# Mutating a minibinder against Vibrio LuxU

The target is the phosphorelay protein LuxU from Vibrio.

Target sequence: MREWINQSQIDVLAKEIGAENIPLLLNIFVDELNAYQRRLRSEPHANQREYLQEISHALKSSAASFGAERLRGKAIELDRLAHTDLTFDLAYEVEQMLELLGQTHQRYLQLVD

Starting binder: SKNEILEEAKELLEELKELLKDEPIDEFNIEALERLLKKLGEENAEAVYRIIRFFFLRAVEDKEERREERRRRRRRRR

All the structures and binding effects described here come from computation, and none has been measured.

## The middle of helix 3

The first variant carries F54M, and its predicted affinity is lower than the starting design's. Phe54, on the binder's third helix, packs against the target's Leu13 and Leu25, whereas methionine reaches only Leu25. Nearby, binder Phe55 loses its contact with Leu25, and binder Ile51 switches from the target's Leu24 to Leu25. A thin, flexible chain probably fills this hydrophobic patch less well than a broad ring does. The starting design stays.

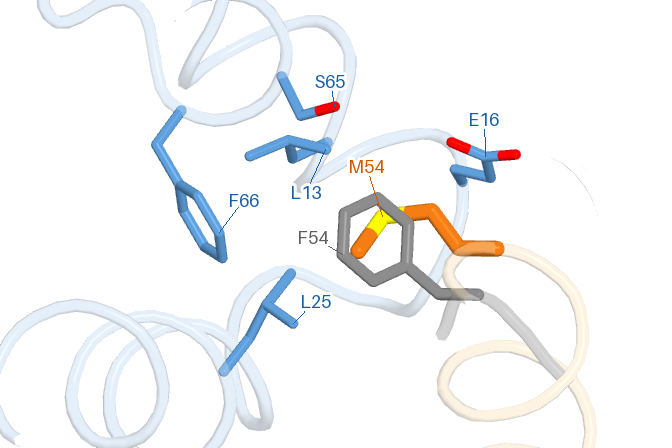
F54M beside target Leu13, Glu16, Leu25, Ser65 and Phe66, with the old side chain in gray, the new one in orange and target residues in blue. Here and below, any dashes link polar atoms that lie close in one sampled model; a bond that most other predictions lack is treated as absent in the text.

R50L, one turn earlier on the same helix, is predicted to improve binding. Arg50 lies against the target's Ile17 and forms a hydrogen bond to its backbone. Leucine gives up the bond and keeps the packing. The useful part of arginine here may be its hydrocarbon stem, and leucine offers a similar surface without a charge to keep solvated. This variant becomes the best design so far.

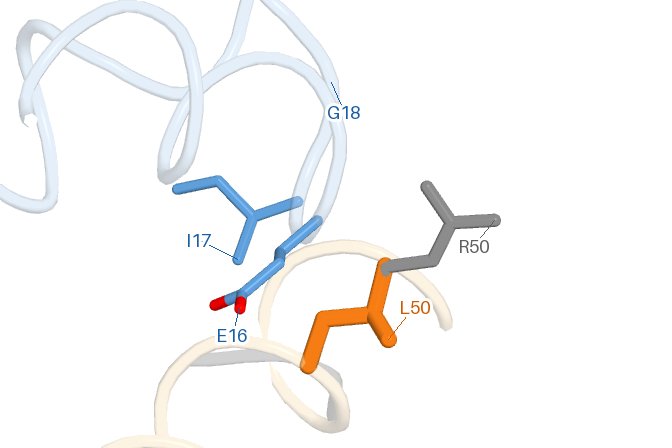
R50L shown with target Glu16, Ile17 and Gly18.

## The loop before helix 2 and position 58

Combining E23Y, I25S and R58M gives much lower predicted affinity. In the best design so far, the binder's loop residue Glu23 has no consistent partner, but Ile25 in the same loop rests against the target's Tyr36, Tyr51 and Ile55. Arg58, on helix 3, touches the target's Ser62. The variant cannot be placed reliably on LuxU, so there are no new contacts to compare, and this result alone cannot divide the blame. The combination is dropped.

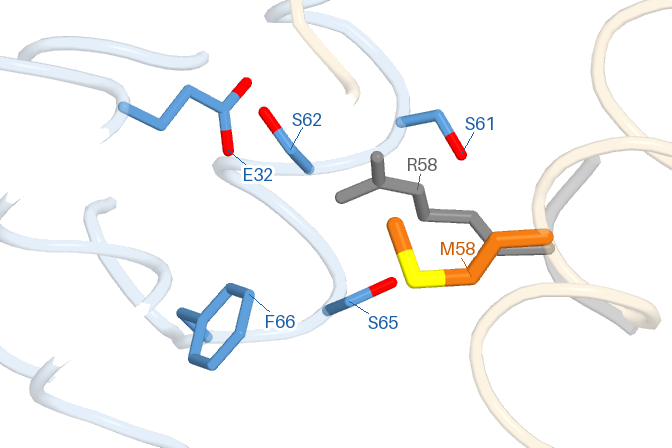
R58M overlaid on the earlier design's pose, near target Glu32, Ser61, Ser62, Ser65 and Phe66.

R58T by itself is predicted to impair binding severely. The binder's arginine reaches target Ser62, in a serine-rich stretch that includes Ser61 and Ser65, while the threonine variant has no dependable binding mode. Threonine is much shorter, and methionine in the previous variant cannot donate side-chain hydrogen bonds. My inference is that this site needs both reach and a polar tip. Arg58 is retained.

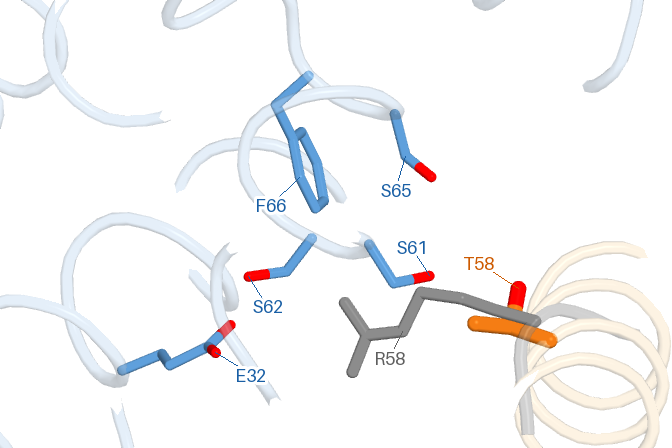
R58T superimposed on the earlier design's pose, with target Glu32, Ser61, Ser62, Ser65 and Phe66.

## The C-terminal end of helix 3

With R73Y, predicted affinity is essentially unchanged. Binder Arg73 only grazes the target's His83, and tyrosine finds no lasting partner there. Exchanging a charge for an aromatic ring with so little effect suggests that the position lies outside the working interface. The mutation is not carried forward.

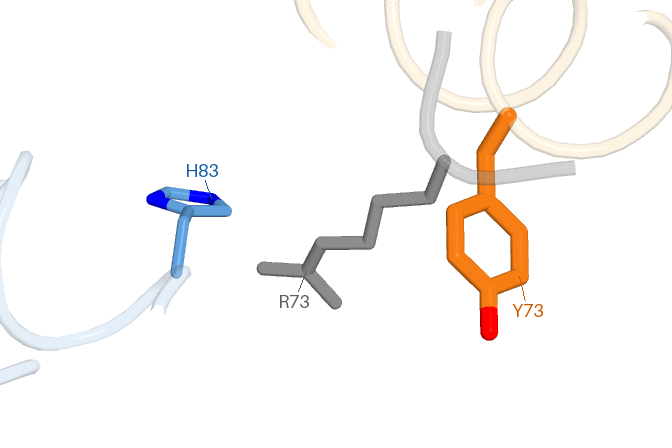
R73Y next to target His83.

## Positions 25, 50, 54 and 55

The pair I25L and F54I lowers predicted affinity sharply. In the best design so far, binder Ile25 meets the target's Tyr36, Tyr51 and Ile55, and binder Phe54 meets Leu13, Leu25 and Phe66. Both replacements are hydrophobic, yet no convincing complex emerges. Leucine moves the branch point at 25 and isoleucine removes the ring at 54, so shape probably matters at one or both sites. Neither mutation is kept.

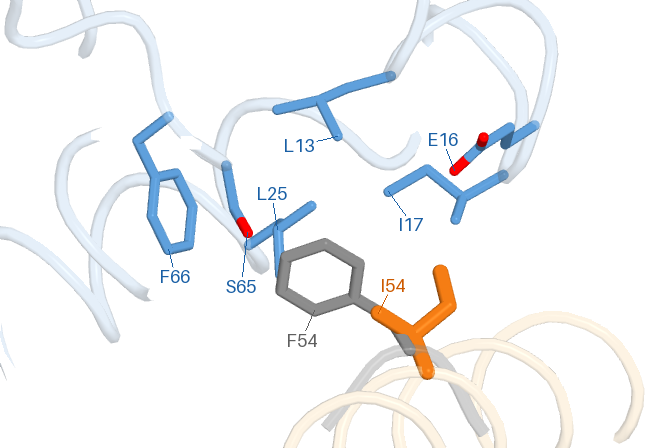
F54I laid over the earlier design's pose, among target Leu13, Glu16, Ile17, Leu25, Ser65 and Phe66.

On its own, I25S is predicted to impair binding heavily. The binder's isoleucine sits against target Tyr36, Tyr51 and Ile55, and with serine the position of the whole binder becomes uncertain. A small hydroxyl side chain can hardly cover those rings and that hydrocarbon surface, so Ile25 looks like the anchor for this loop, and it stays. This mutation would also be enough to account for the result of the earlier triple variant.

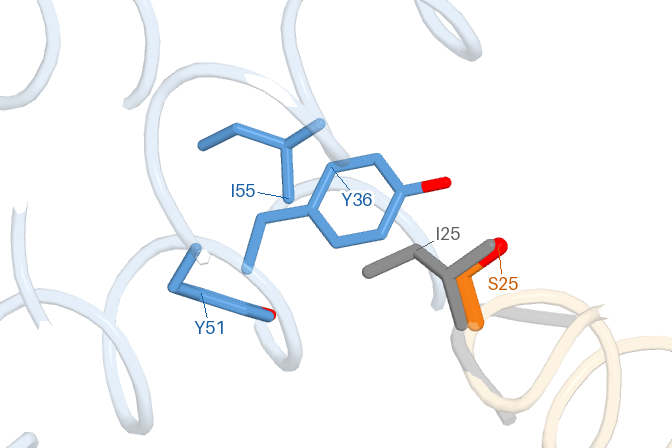
I25S placed on the earlier design's pose, facing target Tyr36, Tyr51 and Ile55.

Predicted affinity is far lower for L50H. Binder Leu50 packs against the target's Ile17, but the histidine variant yields no trustworthy pose. Arginine works here, so polarity alone is an unlikely explanation. Leucine and arginine both present an aliphatic surface, which a rigid, polar imidazole may be unable to imitate. Leu50 remains.

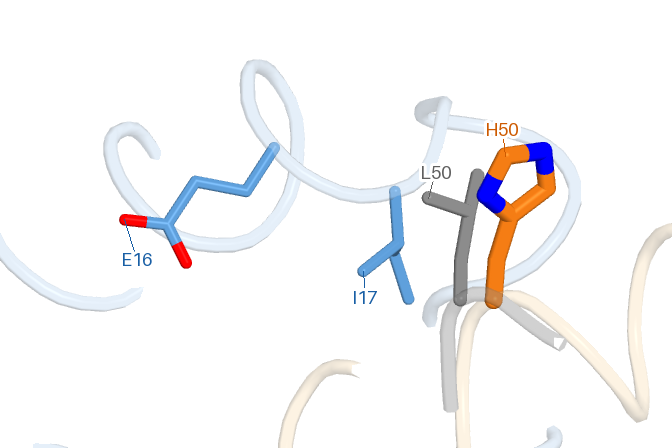
L50H alongside target Glu16 and Ile17.

Together, F55L, E65L and R66M are predicted to impair binding greatly. All three lie on the binder's helix 3. Phe55 covers the target's Leu25 and Ile28, Glu65 has no stable contact, and Arg66 both packs against and hydrogen-bonds to the target's His57. The variant has no well-defined placement. The smaller side chain at 55 and the missing hydrogen-bond donor at 66 are both plausible causes, but they are not separated here. All three mutations are discarded.

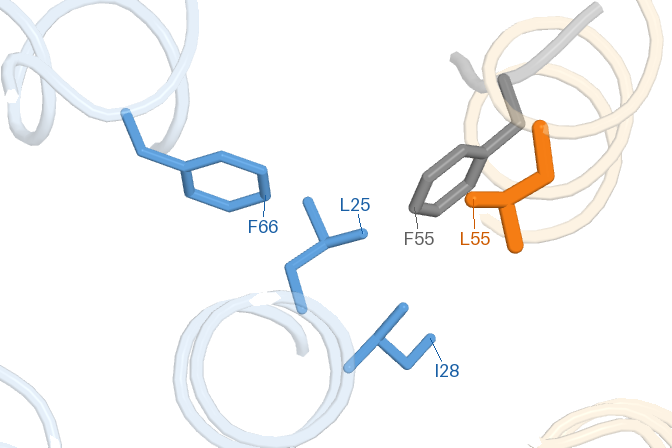
F55L with target Leu25, Ile28 and Phe66.

F54Q brings a large drop in predicted affinity. It puts a polar amide where the binder's ring meets target Leu13, Leu25 and Phe66, and the modelled complex is no longer reliable. Glutamine is about as long as methionine, which costs less at this position. That suggests hydrophobicity is the basic requirement and the ring supplies a better fit on top of it. Phe54 stays.

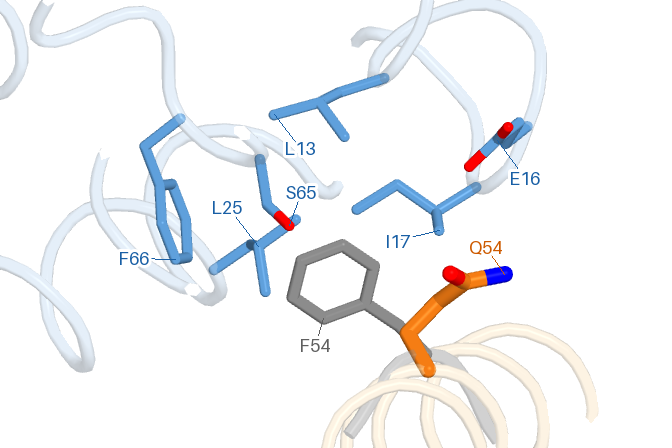
F54Q overlaid on the earlier design's pose, surrounded by target Leu13, Glu16, Ile17, Leu25, Ser65 and Phe66.

## Where helices 2 and 3 meet LuxU

L33F, on the binder's helix 2, leaves predicted affinity much lower. Leu33 only brushes the target's Ile28, yet the phenylalanine variant cannot be positioned with any confidence. So marginal a contact does not explain the result. The larger ring might disturb packing between the binder's own helices, though that is only a guess. Leucine is kept.

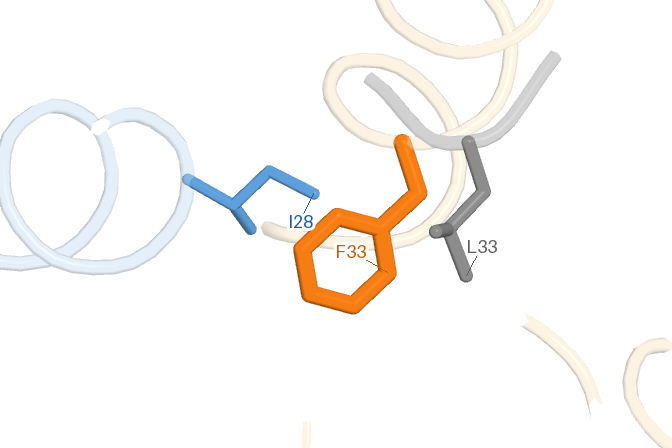
L33F superimposed on the earlier design's pose, near target Ile28.

A variant with F55D and D62L is predicted to impair binding drastically. Binder Phe55 normally lies on the target's Leu25 and Ile28, and binder Asp62 hydrogen-bonds to the target's Ser61. The mutations put a charge against a hydrophobic surface and a hydrocarbon against a hydroxyl, and no credible pose results. Burying aspartate is probably costly, although either mismatch could contribute. The pair is set aside.

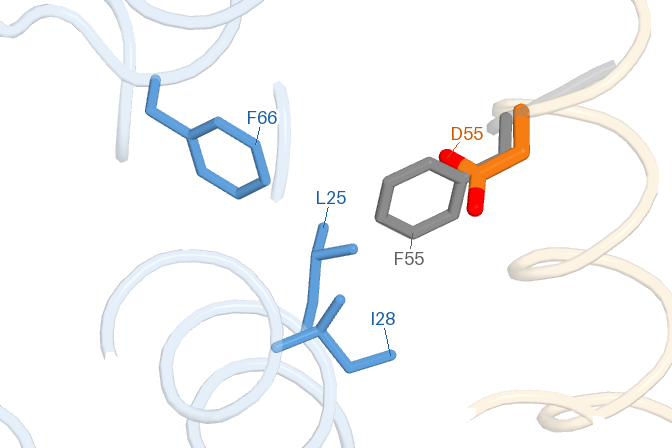
F55D laid over the earlier design's pose, with target Leu25, Ile28 and Phe66.

For A32F, I51Y and F55V combined, predicted affinity is far lower. Here the binder shifts on the target. Binder position 32 moves from the target's Ile28 to Glu32, and position 51 moves from Leu24 to Leu13 and Leu25. Val55 makes no steady contact where phenylalanine covers Leu25 and Ile28.

The shift brings binder Leu36, Asn44 and Ala47 against target Ile28, Leu24 and Asn21, respectively. It also separates binder Ile25 from Tyr36, Phe54 from Leu25 and Arg58 from Ser62. Adding bulk in two places while removing it in another seems to unseat the residues that hold the original arrangement. None of these mutations is kept.

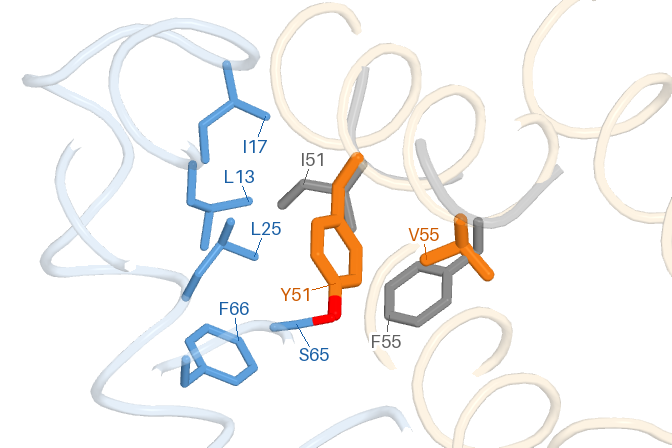
I51Y and F55V with the old binder laid onto the new pose, beside target Leu13, Ile17, Leu25, Ser65 and Phe66.

## Around the target's Asn21 and Leu24

The combination of L40E, I52V and R73D is predicted to improve binding. On the binder's helix 2, Glu40 still packs against the target's Leu24 as leucine does, presumably through its methylene groups. Position 52 has no steady target contact before or after, and Asp73 loses arginine's faint touch on target His83. Elsewhere, binder Phe28 gains a contact with target Glu32, Ala47 with Asn21, and Ile51 with Leu25.

The benefit may come from a subtle reseating of the binder, since the mutated residues add no contacts themselves. No single mutation can be credited, and all three pass into the new best design so far.

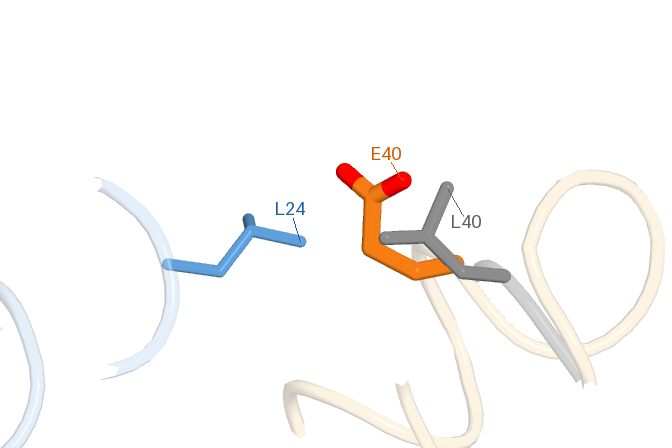
L40E next to target Leu24.

I51L gives lower predicted affinity. Either isomer on the binder's helix 3 packs against the target's Leu24 and Leu25. With leucine, however, binder Glu40 loses Leu24 and binder Ala47 loses Asn21. Moving the branch point probably changes the spacing enough to lift those neighbors away, so a mutation can keep its own contacts and still cost others. Ile51 is retained.

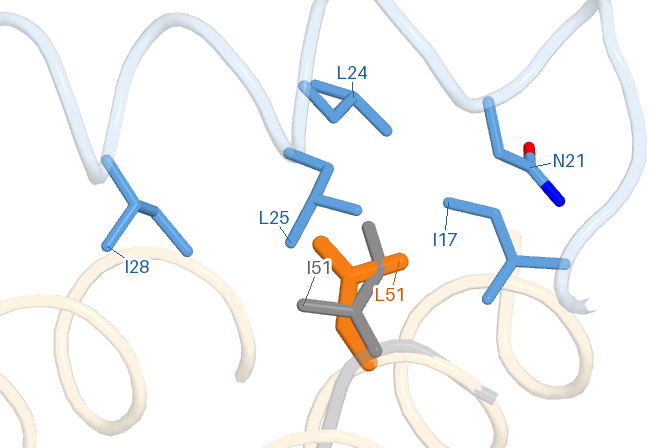
I51L among target Ile17, Asn21, Leu24, Leu25 and Ile28.

Taken together, E40R, A47D and E69I are predicted to impair binding substantially. Binder Arg40 keeps the packing on target Leu24. Binder Asp47 still touches target Asn21 and adds a hydrogen bond to it, but brings its negative charge close to the target's Glu20. Farther along helix 3, Glu69 forms a salt bridge with target Lys60 while sitting near the like-charged Asp79, and isoleucine trades both for packing on His83.

Binder Pro24 also gains a contact with target Glu54, while binder Leu50 loses Ile17. Repulsion at 47, the missing salt bridge and the displaced Leu50 could each outweigh the new contacts. The set is dropped.

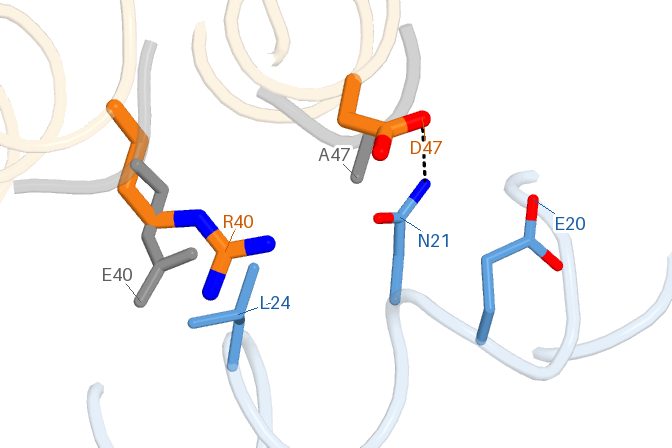
A47D and E40R shown with target Glu20, Asn21 and Leu24.

## The helix 3 face and the loop

Pairing F54M with D62N lowers predicted affinity. Binder Phe54 now touches the target's Leu13, Leu25, Ser65 and Phe66, and methionine keeps only Leu25. Binder Asn62 preserves aspartate's hydrogen bond to target Ser61, while binder Ala32 loses its contact with Ile28. Since F54M alone also lowers predicted affinity in the starting design, the missing ring is the likelier cause. Neither mutation is adopted.

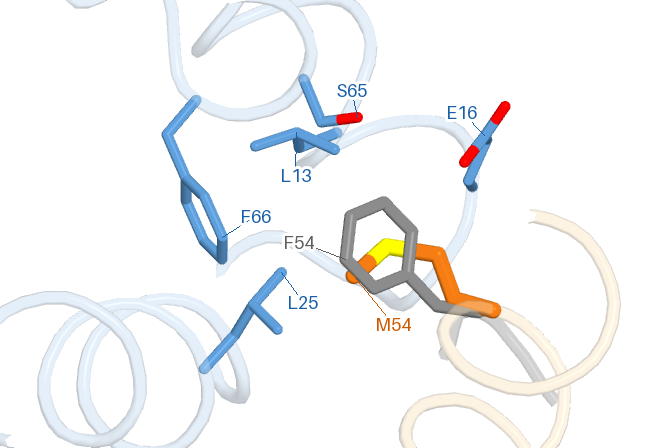
F54M beside target Leu13, Glu16, Leu25, Ser65 and Phe66.

With E23Y and A47G, predicted affinity is higher. Binder position 23 has no steady target contact as either glutamate or tyrosine, and Gly47 only skims the target's Asn21, where alanine packs against it. The other changes are around the binder's loop. Pro24 and Ile25 gain contacts with target Glu54, and Glu27 with Ala58. Meanwhile, binder Ile25 lets go of target Tyr36 and Ala58, and Phe28 of Asp31.

Tyrosine may reshape the loop, or losing the methyl at 47 may let helix 3 settle differently. The contacts do not decide between these explanations. Both mutations are carried forward.

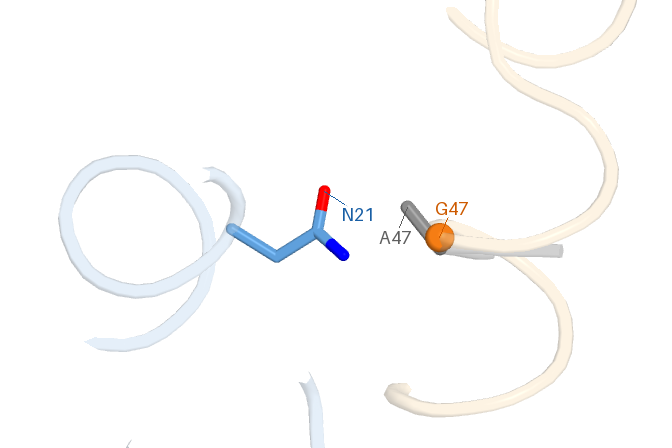
A47G near target Asn21.

## The complete interface

That variant is the best design overall, with predicted affinity far higher than at the start and a confidently modelled interface. It carries E23Y, L40E, A47G, R50L, I52V and R73D.

Final binder: SKNEILEEAKELLEELKELLKDYPIDEFNIEALERLLKKEGEENAEGVYLIVRFFFLRAVEDKEERREERRRDRRRRR

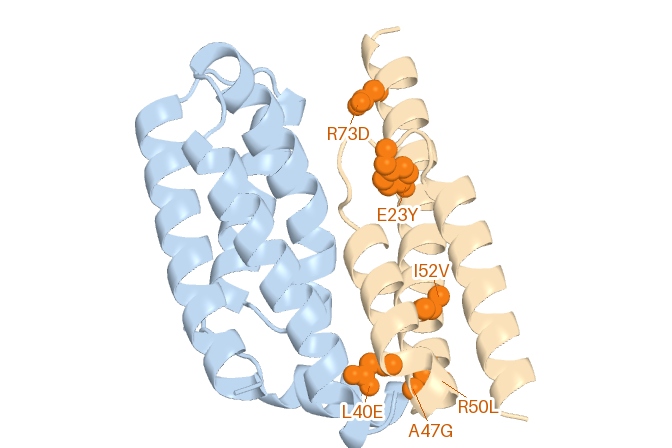
The whole final complex, with LuxU in pale blue, the binder in pale orange and side chains that differ from the start as orange spheres.

The predictions favor a binder that covers LuxU's hydrophobic surface with closely fitting side chains. On the binder, that means phenylalanine at 54 against target Leu13, Leu25 and Phe66, isoleucine at 51 against Leu24 and Leu25, and leucine at 50 against Ile17. Binder Phe55, over target Leu25 and Ile28, also looks worth keeping, although it is only ever changed alongside other residues. The loop does best with Ile25 against the target's Tyr51, Glu54 and Ile55.

Around that core, the predictions favor long polar side chains, especially binder Arg58, which hydrogen-bonds to target Ser61 and Ser65 in the final model. Binder Arg66 bonds to target His57, and Glu69 and Arg35 form salt bridges with Lys60 and Asp31, though their individual contributions are not isolated. Binder position 40 accepts glutamate, 47 suits a small residue, and 73 tolerates varied chemistry.

The changes to avoid are smaller or polar side chains at binder positions 25, 54 and 55, histidine at 50, leucine at 51, a short residue at 58 and phenylalanine at 33. With less certainty, the predictions also argue against extra bulk at 32 and 51, and against a negative charge near the target's Glu20.